# Fitting an antibody to a lysine-rich edge of a peroxiredoxin

This site on thioredoxin-dependent peroxiredoxin posed a mixed chemical problem. Lysines and glutamates lay among nonpolar side chains and exposed backbone, so a binder had to cover greasy surface without stranding charges or hydrogen-bonding groups. Every structure and binding outcome here came from prediction, and none was measured.

The target: MIYFYPRDFTPGCTTEADEFSKDYNKFKKAGIEIVGISKDDVDSHRKFCDKMKIPYILLSDIDTEVSKKFGIWGKKKFMGREFMGIIRSTFLVNEKGKIFKVYPKVKPAGHSKEVLEAYANV

The starting antibody Fv: VH: QVQLQQSGAELSKPGASVKMSCKASGYNFTDYPMHWIKQRPGQGLEWIGYINPLQGDTEYNQNFKDKATLTADKSSSTAYMELSSLTSEDSAVYYCARLGLRDSYWGQGTTLTVSS VL: DIQLTQSPSSLAVSAGDNVTMSCKSSQSLFNELMEQDALAWYQQKPGQSPKLLIYWASTRASGVPDRFTGSGSGTDFTLTISRVQVEDLAIYYCHQHKRGPTFGGGTKLEIK

Predicted starting complex, target first:
């Protein structure tokens, strides 16, 4: 499983990481790797992992190349302002390395359970 | 509302091939696999396989891997099944279905008759 | 392949009766991710496409009357229909989605 999130230490990203971390043993038993991606640098990810006790890998997409290739770099609004950023999303990958499910606009709360259910119904 | 509309009845001769379609509407076609199920007259349901339209990934029942070919066209939201080397044993109703965890949606079925 | 065996193949009852039918799996259907059994029940009325009744062995799908009850675990599963109604005339199939989805042979329910 590969998921994209806007930025380390934000409330939505913290909730998402916390829920995935709580379910980590279920993912691990099923042989499902969790990879989180944001444009934060490696030092930020290290601090975020240490603070949240994240047991999986966070990758840095500083140039947003990966985010653009996945089609989740897009226009966002916050406090009436428009800007470009990573859209919170999740890509489910099967054992053949193929994407079988995409969540193009994720709500953090409850998403870990939603992902587990998707893998259970392949 | 989710709808799966299948192509019309087919009459074929032994040894021929047939391709039937299943057009999806009311949901994002690439979000879910499309399953195909065979039902012979007066008999049970037999799973043929699925295609995930997102990247074209397929899985087949071993009994159908040399019989059925599953494809999908994302631009028309349509799944296809081709049956080759037809015999009388291929005479059946064929369903396409979205088999979700908490819900399922089935097409109306396509009747195939193979006669000499 | 996971084989599902249903019994009986058919039964006939009067309206208001309670009925029970069985589905046995050649392998455990327990899904460790969800900690539930990957077993569903489908109803197919004459001339219609199948309809989902029960998923995860015992959870009713939306809009399914509470007289339909799924039970069992592992390899042995049961569908019970209490106070059978005339509209319950159908063939009932079990379906597994743990590995390579398969269907049972069906149980035909007739109303006398």
């Amino acid at each position: 499983m590969i998921y994209f999130y806007p930025r380390d230490f934000t409330p939505g990203c913290t909730t998402e990481a916390d829920e995935f971390s709580k379910d980590y043993n279920k993912f691990k038993k099923a042989g499902i790797e969790i990879v989180g991606i944001s444009k934060d640098d490696v030092d930020s990810h290290r601090k975020f992992c240490d603070k949240m006790k994240i047991p999986y890998i966070l990758l840095s997409d500083i140039d947003t190349e990966v985010s653009k290739k996945f089609g989740i770099w897009g226009k966002k609004k916050f406090m009436g302002r428009e800007f470009m950023g990573i859209i919170r999303s999740t890509f489910l990958v099967n054992e053949k390395g193929k994407i079988f499910k995409v969540y193009p606009k994720v709500k953090p709360a409850g998403h870990s359970k939603e992902v587990l259910e998707a893998y259970a119904n392949v | 509302q989710v709808q799966l509309q299948q192509s019309g009845a087919e009459l074929s001769k032994p040894g021929a091939s047939v391709k039937m379609s299943c057009k999806a509407s009311g949901y994002n076609f690439t979000d879910y696999p499309m399953h195909w199920i065979k039902q012979r007259p007066g008999q049970g349901l037999e799973w043929i396989g699925y295609i995930n339209p997102l990247q074209g990934d397929t899985e087949y029942n071993q009994n159908f891997k040399d019989k059925a070919t599953l494809t999908a066209d994302k631009s028309s939201s349509t799944a296809y099944m081709e049956l080759s080397s037809l015999t009388s044993e291929d005479s059946a109703v064929y369903y396409c279905a979205r088999l979700g965890l908490r819900d399922s949606y089935w097409g109306q079925g396509t009747t195939l008759t193979v006669s000499s | 392949d996971i084989q599902l065996t249903q019994s009986p193949s058919s039964l006939a009852v009067s309206a208001g009766d309670n009925v029970t039918m069985s589905c046995k799996s050649s392998q455990s259907l327990f899904n460790e991710l969800m900690e539930q059994d990957a077993l569903a029940w489908y109803q197919q009325k004459p001339g219609q496409s199948p309809k989902l009744l029960i998923y995860w062995a015992s959870t009713r799908a939306s809009g399914v009357p509470d007289r339909f009850t799924g039970s069992g675990s592992g390899t042995d599963f049961t569908l019970t229909i209490s106070r059978v109604q005339v509209e319950d005339l159908a063939i009932y199939y079990c379906h597994q989605h743990k590995r390579g989805p398969t269907f049972g042979g069906g149980t035909k329910l007739e109303i006398k």

Antibody residues carry H: or L: for the heavy or light chain, and target residues have no prefix. Numbering is sequential along each chain.

At the outset, CDR-H2 lay along the target from Asn94 to Val102, while CDR-H3 and the light chain met the helix bearing Glu117, Ala120 and Asn121. A script chose the substitutions, applying each step to the best design so far, the incumbent.

## L:H97T

With L:H97T, the predicted interaction was essentially undisturbed. L:His97 had hydrogen-bonded to Asn121, whereas the shorter threonine only grazed Ala120. Meanwhile H:Leu101 shifted from Glu117 to Ala120 and Asn121, perhaps offsetting the loss. The starting design remained the incumbent.

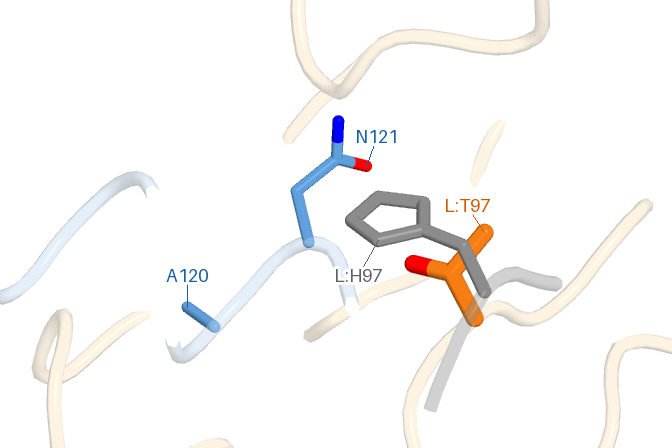
L:H97T beside Ala120 and Asn121, with the old side chain gray, the new one orange and target residues blue. Here and below, any dashes link polar atoms that lie close in one sampled model; the text counts only contacts that most of the models share.

## H:G100T

Checked in silico, H:G100T looked like an upgrade. The glycine in CDR-H3 had hardly reached Asn121, but threonine packed against it. H:Leu101 shifted as in the previous step, this time also forming a backbone hydrogen bond to Asn121. A small side chain probably filled a gap and steadied the loop. This became the incumbent.

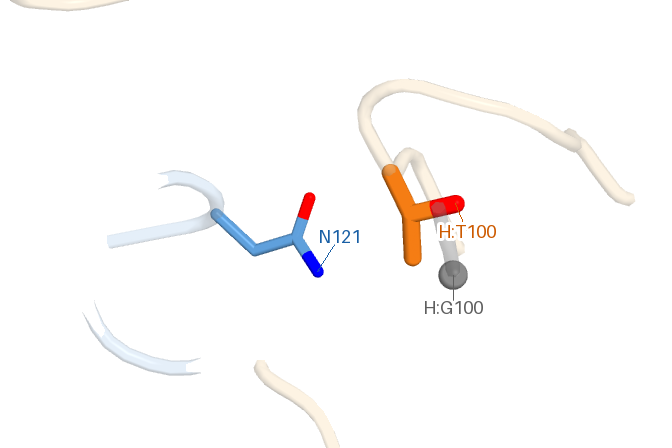
H:G100T beside Asn121.

## H:N52V/H:L101M/L:M34R

The predicted effect of H:N52V/H:L101M/L:M34R on engagement was a large reduction. The model could not place the antibody reliably, leaving only the old contacts to reason from. H:Asn52 had bonded to the Phe100 backbone, H:Leu101 had covered Ala120 and Asn121, and L:Met34 had rested on Leu116, Glu117 and Ala120. Arginine may have suited that partly nonpolar patch poorly, but no substitution could be singled out.

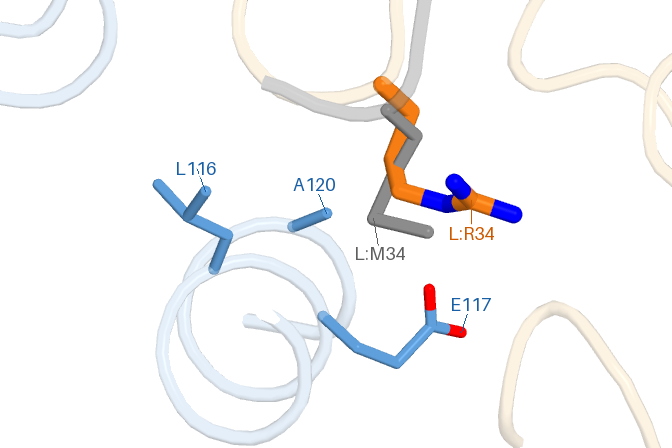
L:M34R beside Leu116, Glu117 and Ala120.

## H:Y50F/H:T58L/H:R102N

When H:Y50F/H:T58L/H:R102N was modeled, the complex was destabilized. H:Leu58 kept the backbone hydrogen bond to Lys96, while H:Phe50 lost the tyrosine's faint touch on Val122. Short, neutral H:Asn102 could not replace the arginine's salt bridge to Glu117, and a bridge between L:Glu35 and Lys26 also vanished. Lost charge pairing seemed the likeliest cost, and the incumbent stayed.

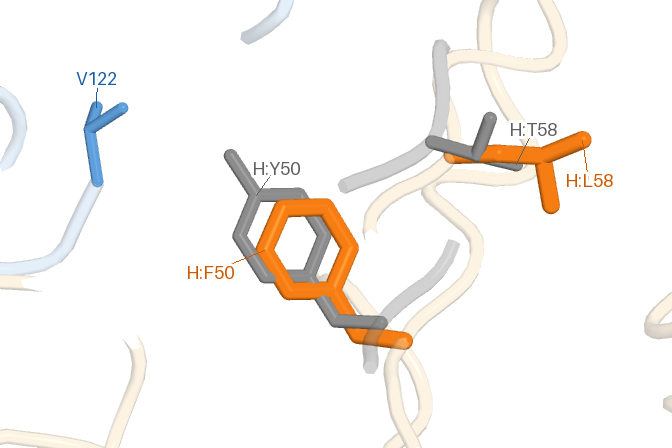
H:T58L and H:Y50F, shown with Val122.

## H:Q55K/H:T100L/H:R102N

Due to H:Q55K/H:T100L/H:R102N, the predicted interaction was severely undermined, and no trustworthy pose emerged. The Glu117 salt bridge again lost its arginine, but the previous step had kept a pose without it. Lysine in place of H:Gln55, which had bonded to the Ile99 backbone, may have been repelled by Lys98, or leucine may have crowded Asn121.

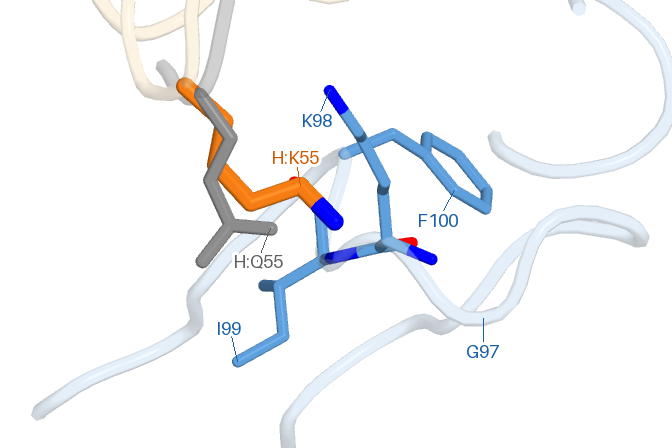
H:Q55K laid onto the incumbent's pose, near Lys98, Ile99 and Phe100.

## H:D31E/H:Q55Y/L:L33D

In silico, H:D31E/H:Q55Y/L:L33D looked like a major downgrade, with no dependable binding arrangement. H:Asp31 had made a backbone hydrogen bond to Lys101, and H:Gln55 had lain against Ile99. L:Leu33 had nestled among Lys26, Ala30, Leu116, Tyr119 and Ala120. Burying a carboxylate in that largely nonpolar hollow was plausibly costly, though the bulky tyrosine could also have contributed.

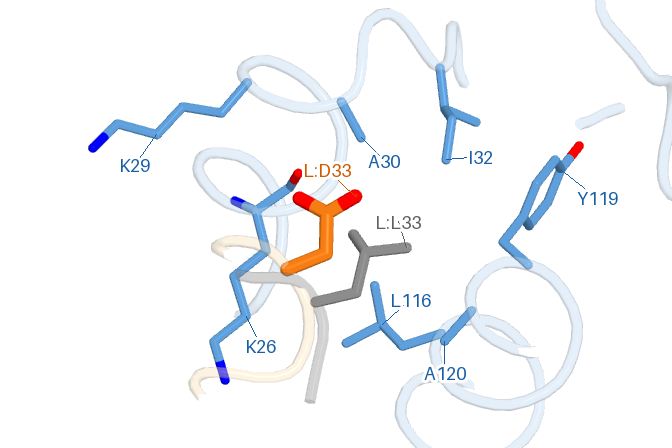
L:L33D laid onto the incumbent's pose, among Lys26, Ala30, Leu116, Tyr119 and Ala120.

## H:N52L/L:M34I/L:H97R

With H:N52L/L:M34I/L:H97R, predicted engagement improved over the incumbent. H:Leu52 gave up a backbone hydrogen bond but still packed on Phe100, a natural partner for a nonpolar side chain. L:Ile34 held only Glu117 of the methionine's partners. L:His97 had by now been merely brushing Ala120, whereas the longer arginine bonded to the Asn121 backbone.

Elsewhere, H:Tyr50 settled on Val122 and H:Asp31 on Lys101, although H:Glu59 drew near the like-charged Glu95. The credit could not be divided, and all three substitutions were carried forward.

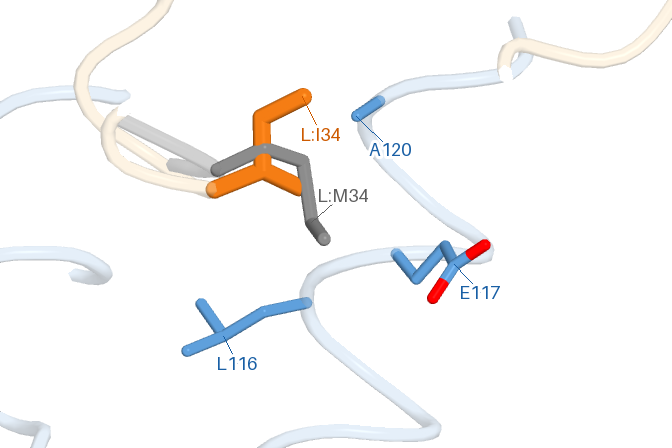
L:M34I beside Leu116, Glu117 and Ala120.

## H:Q55M/H:L101Q/L:A38S

When H:Q55M/H:L101Q/L:A38S was modeled, the complex was stabilized. H:Met55 lost the bond to the Ile99 backbone but packed on both Lys98 and Ile99. H:Gln101 kept the backbone bond to Asn121, lay against Glu117 and Ala120, and added a hydrogen bond to the Ala120 backbone that leucine's side chain could not offer.

Position L:38 had no lasting target contact before or after, though L:Ile34 gained Ala120 and L:Trp56 gained Glu117. Closer coverage of the helix may have explained the improvement. The three together defined the new incumbent.

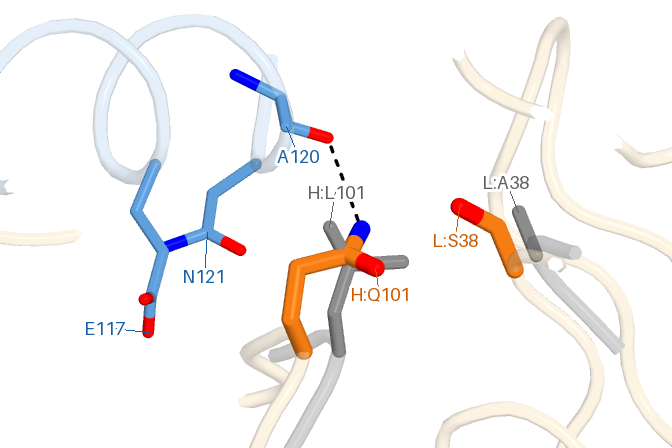
H:L101Q and L:A38S, shown with Glu117, Ala120 and Asn121.

## H:Y50S/H:Q101I/L:I34A

Due to H:Y50S/H:Q101I/L:I34A, the predicted interaction was badly undermined, leaving the pose unresolved. Serine and alanine removed bulk that had covered Val122, Glu117 and Ala120, while isoleucine lacked the glutamine's hydrogen-bonding amide. Thinning several neighboring contacts at once was probably too much.

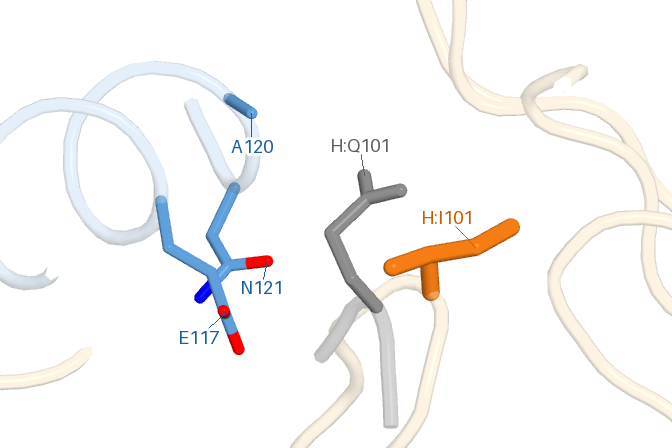
H:Q101I laid onto the incumbent's pose, beside Glu117, Ala120 and Asn121.

## H:P33V/H:D57N/L:E35S

Checked in silico, H:P33V/H:D57N/L:E35S looked like a downgrade. H:Asp57 had bonded to Asn94 and paired with Lys96, but the neutral asparagine retained only its packing on Lys98, and H:Thr58 also let go of Lys96. L:Ser35 reduced the Lys26 salt bridge to a hydrogen bond, and H:Val33 only skimmed Val122, where proline had packed. The result suggested that these lysines preferred acidic partners, and the incumbent stayed.

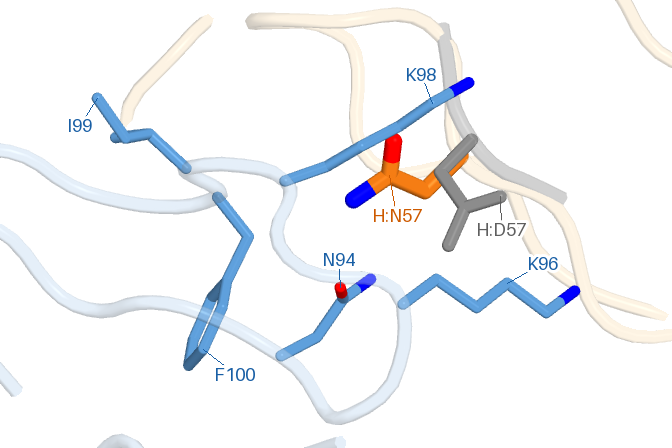
H:D57N near Asn94, Lys96 and Lys98.

## H:D31L/H:L54W/H:M55V

The computed effect of H:D31L/H:L54W/H:M55V was a steep fall in engagement, with no credible pose. H:Leu54 had fitted along Ile99, Phe100 and Lys101, where tryptophan may have been too large. Valine had less reach than methionine toward Lys98 and Ile99, and H:Leu31 removed an acid beside Lys101. Any of these could have mattered.

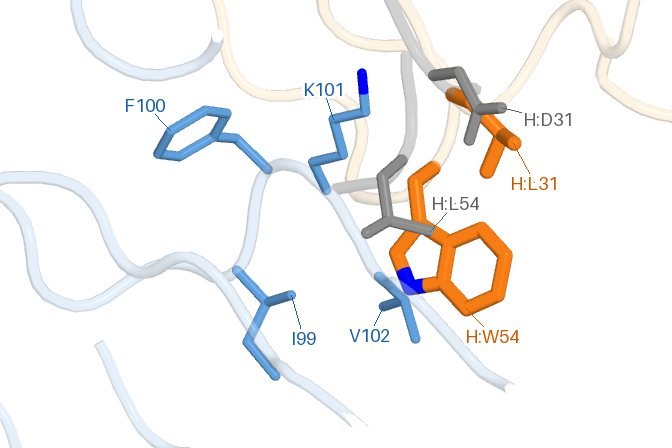
H:L54W and H:D31L laid onto the incumbent's pose, along Ile99, Phe100, Lys101 and Val102.

## H:M55Q/H:T100G/H:Q101L

When H:M55Q/H:T100G/H:Q101L, a return to three starting residues, was modeled, the complex was destabilized. H:Gln55 recovered its bond to the Ile99 backbone, and L:Arg97 gained one to Asn121. However, glycine lost the packing on Asn121, and H:Leu101 lacked the glutamine's hydrogen bonds to Ala120 and Asn121. The CDR-H3 losses apparently outweighed the gains, so the incumbent stayed.

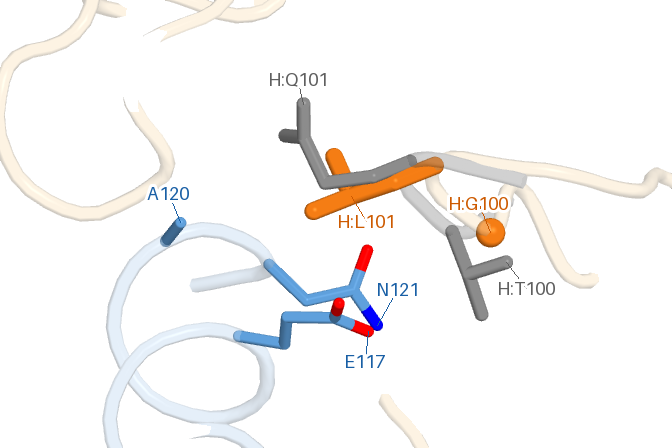
H:Q101L and H:T100G beside Glu117, Ala120 and Asn121.

## H:T30I/H:L52I/H:E59D

Due to H:T30I/H:L52I/H:E59D, the predicted interaction was undermined. Position H:30 still only grazed Phe100, and H:Ile52 still packed on it. The shorter H:Asp59 escaped Glu95 but lost the salt bridge to Lys96, suggesting that glutamate's reach mattered. Packing on Lys101, Asn121 and Val122 also loosened, and the substitutions were dropped.

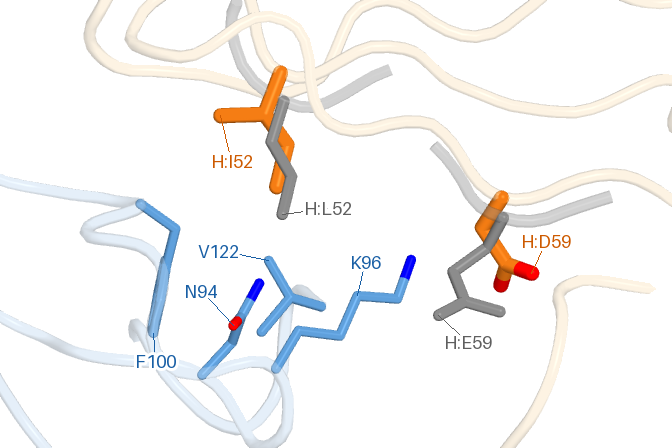
H:L52I and H:E59D, shown with Asn94, Lys96, Phe100 and Val122.

## H:L52V/H:M55E/L:I34L

In silico, H:L52V/H:M55E/L:I34L looked like a downgrade. The local contacts did not explain why, since each new residue kept its predecessor's partners and H:Glu55 even bonded to the Ile99 backbone. Elsewhere H:Gln101 gained a bond to Asn121, but H:Asp31, H:Thr100 and L:Leu33 lost packing on Lys101, Asn121 and Ala120, respectively. The incumbent stayed.

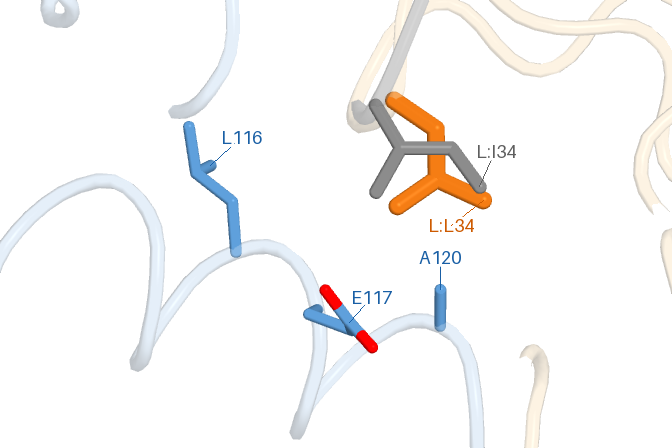
L:I34L beside Leu116, Glu117 and Ala120.

## The resulting design

The overall best carried H:N52L/H:Q55M/H:G100T/H:L101Q/L:M34I/L:A38S/L:H97R. Its predicted binding was far better than that of the start, although confidence in the modeled interface was only moderate.

Its sequence: VH: QVQLQQSGAELSKPGASVKMSCKASGYNFTDYPMHWIKQRPGQGLEWIGYILPLMGDTEYNQNFKDKATLTADKSSSTAYMELSSLTSEDSAVYYCARLTQRDSYWGQGTTLTVSS VL: DIQLTQSPSSLAVSAGDNVTMSCKSSQSLFNELIEQDSLAWYQQKPGQSPKLLIYWASTRASGVPDRFTGSGSGTDFTLTISRVQVEDLAIYYCHQRKRGPTFGGGTKLEIK

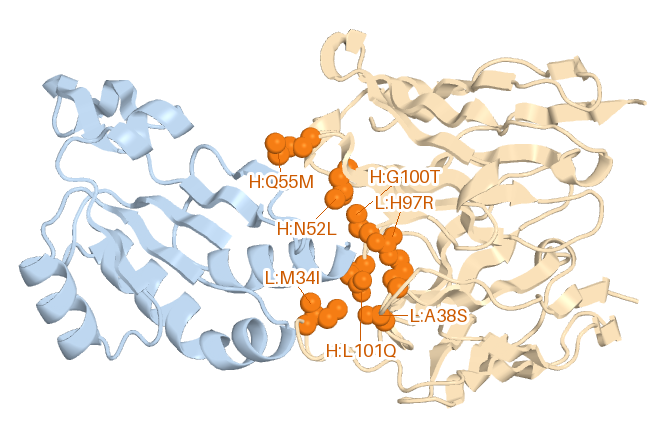
The whole final complex, with the target pale blue, the antibody pale orange and side chains that differ from the start as orange spheres.

## What this target wanted

The predictions favored medium-sized nonpolar side chains along Lys98 to Lys101, supplied by H:Leu52, H:Leu54 and H:Met55. They also favored H:Pro33 and H:Tyr50 against Val122, and L:Leu33 and L:Ile34 around Ala120.

Near Asn121, they favored a small threonine at H:100, the only improvement isolated by a single substitution, and longer hydrogen-bond donors in H:Gln101 and L:Arg97. Charges fared best when paired: H:Asp57 and H:Glu59 with Lys96, L:Glu35 with Lys26, and H:Arg102 with Glu117.

The changes to avoid, all inferred from combined substitutions, were neutralizing or shortening those charged partners, putting charge at L:33 or L:34, placing large aromatics at H:54 or H:55, and trimming the side chains that covered Ala120 and Val122.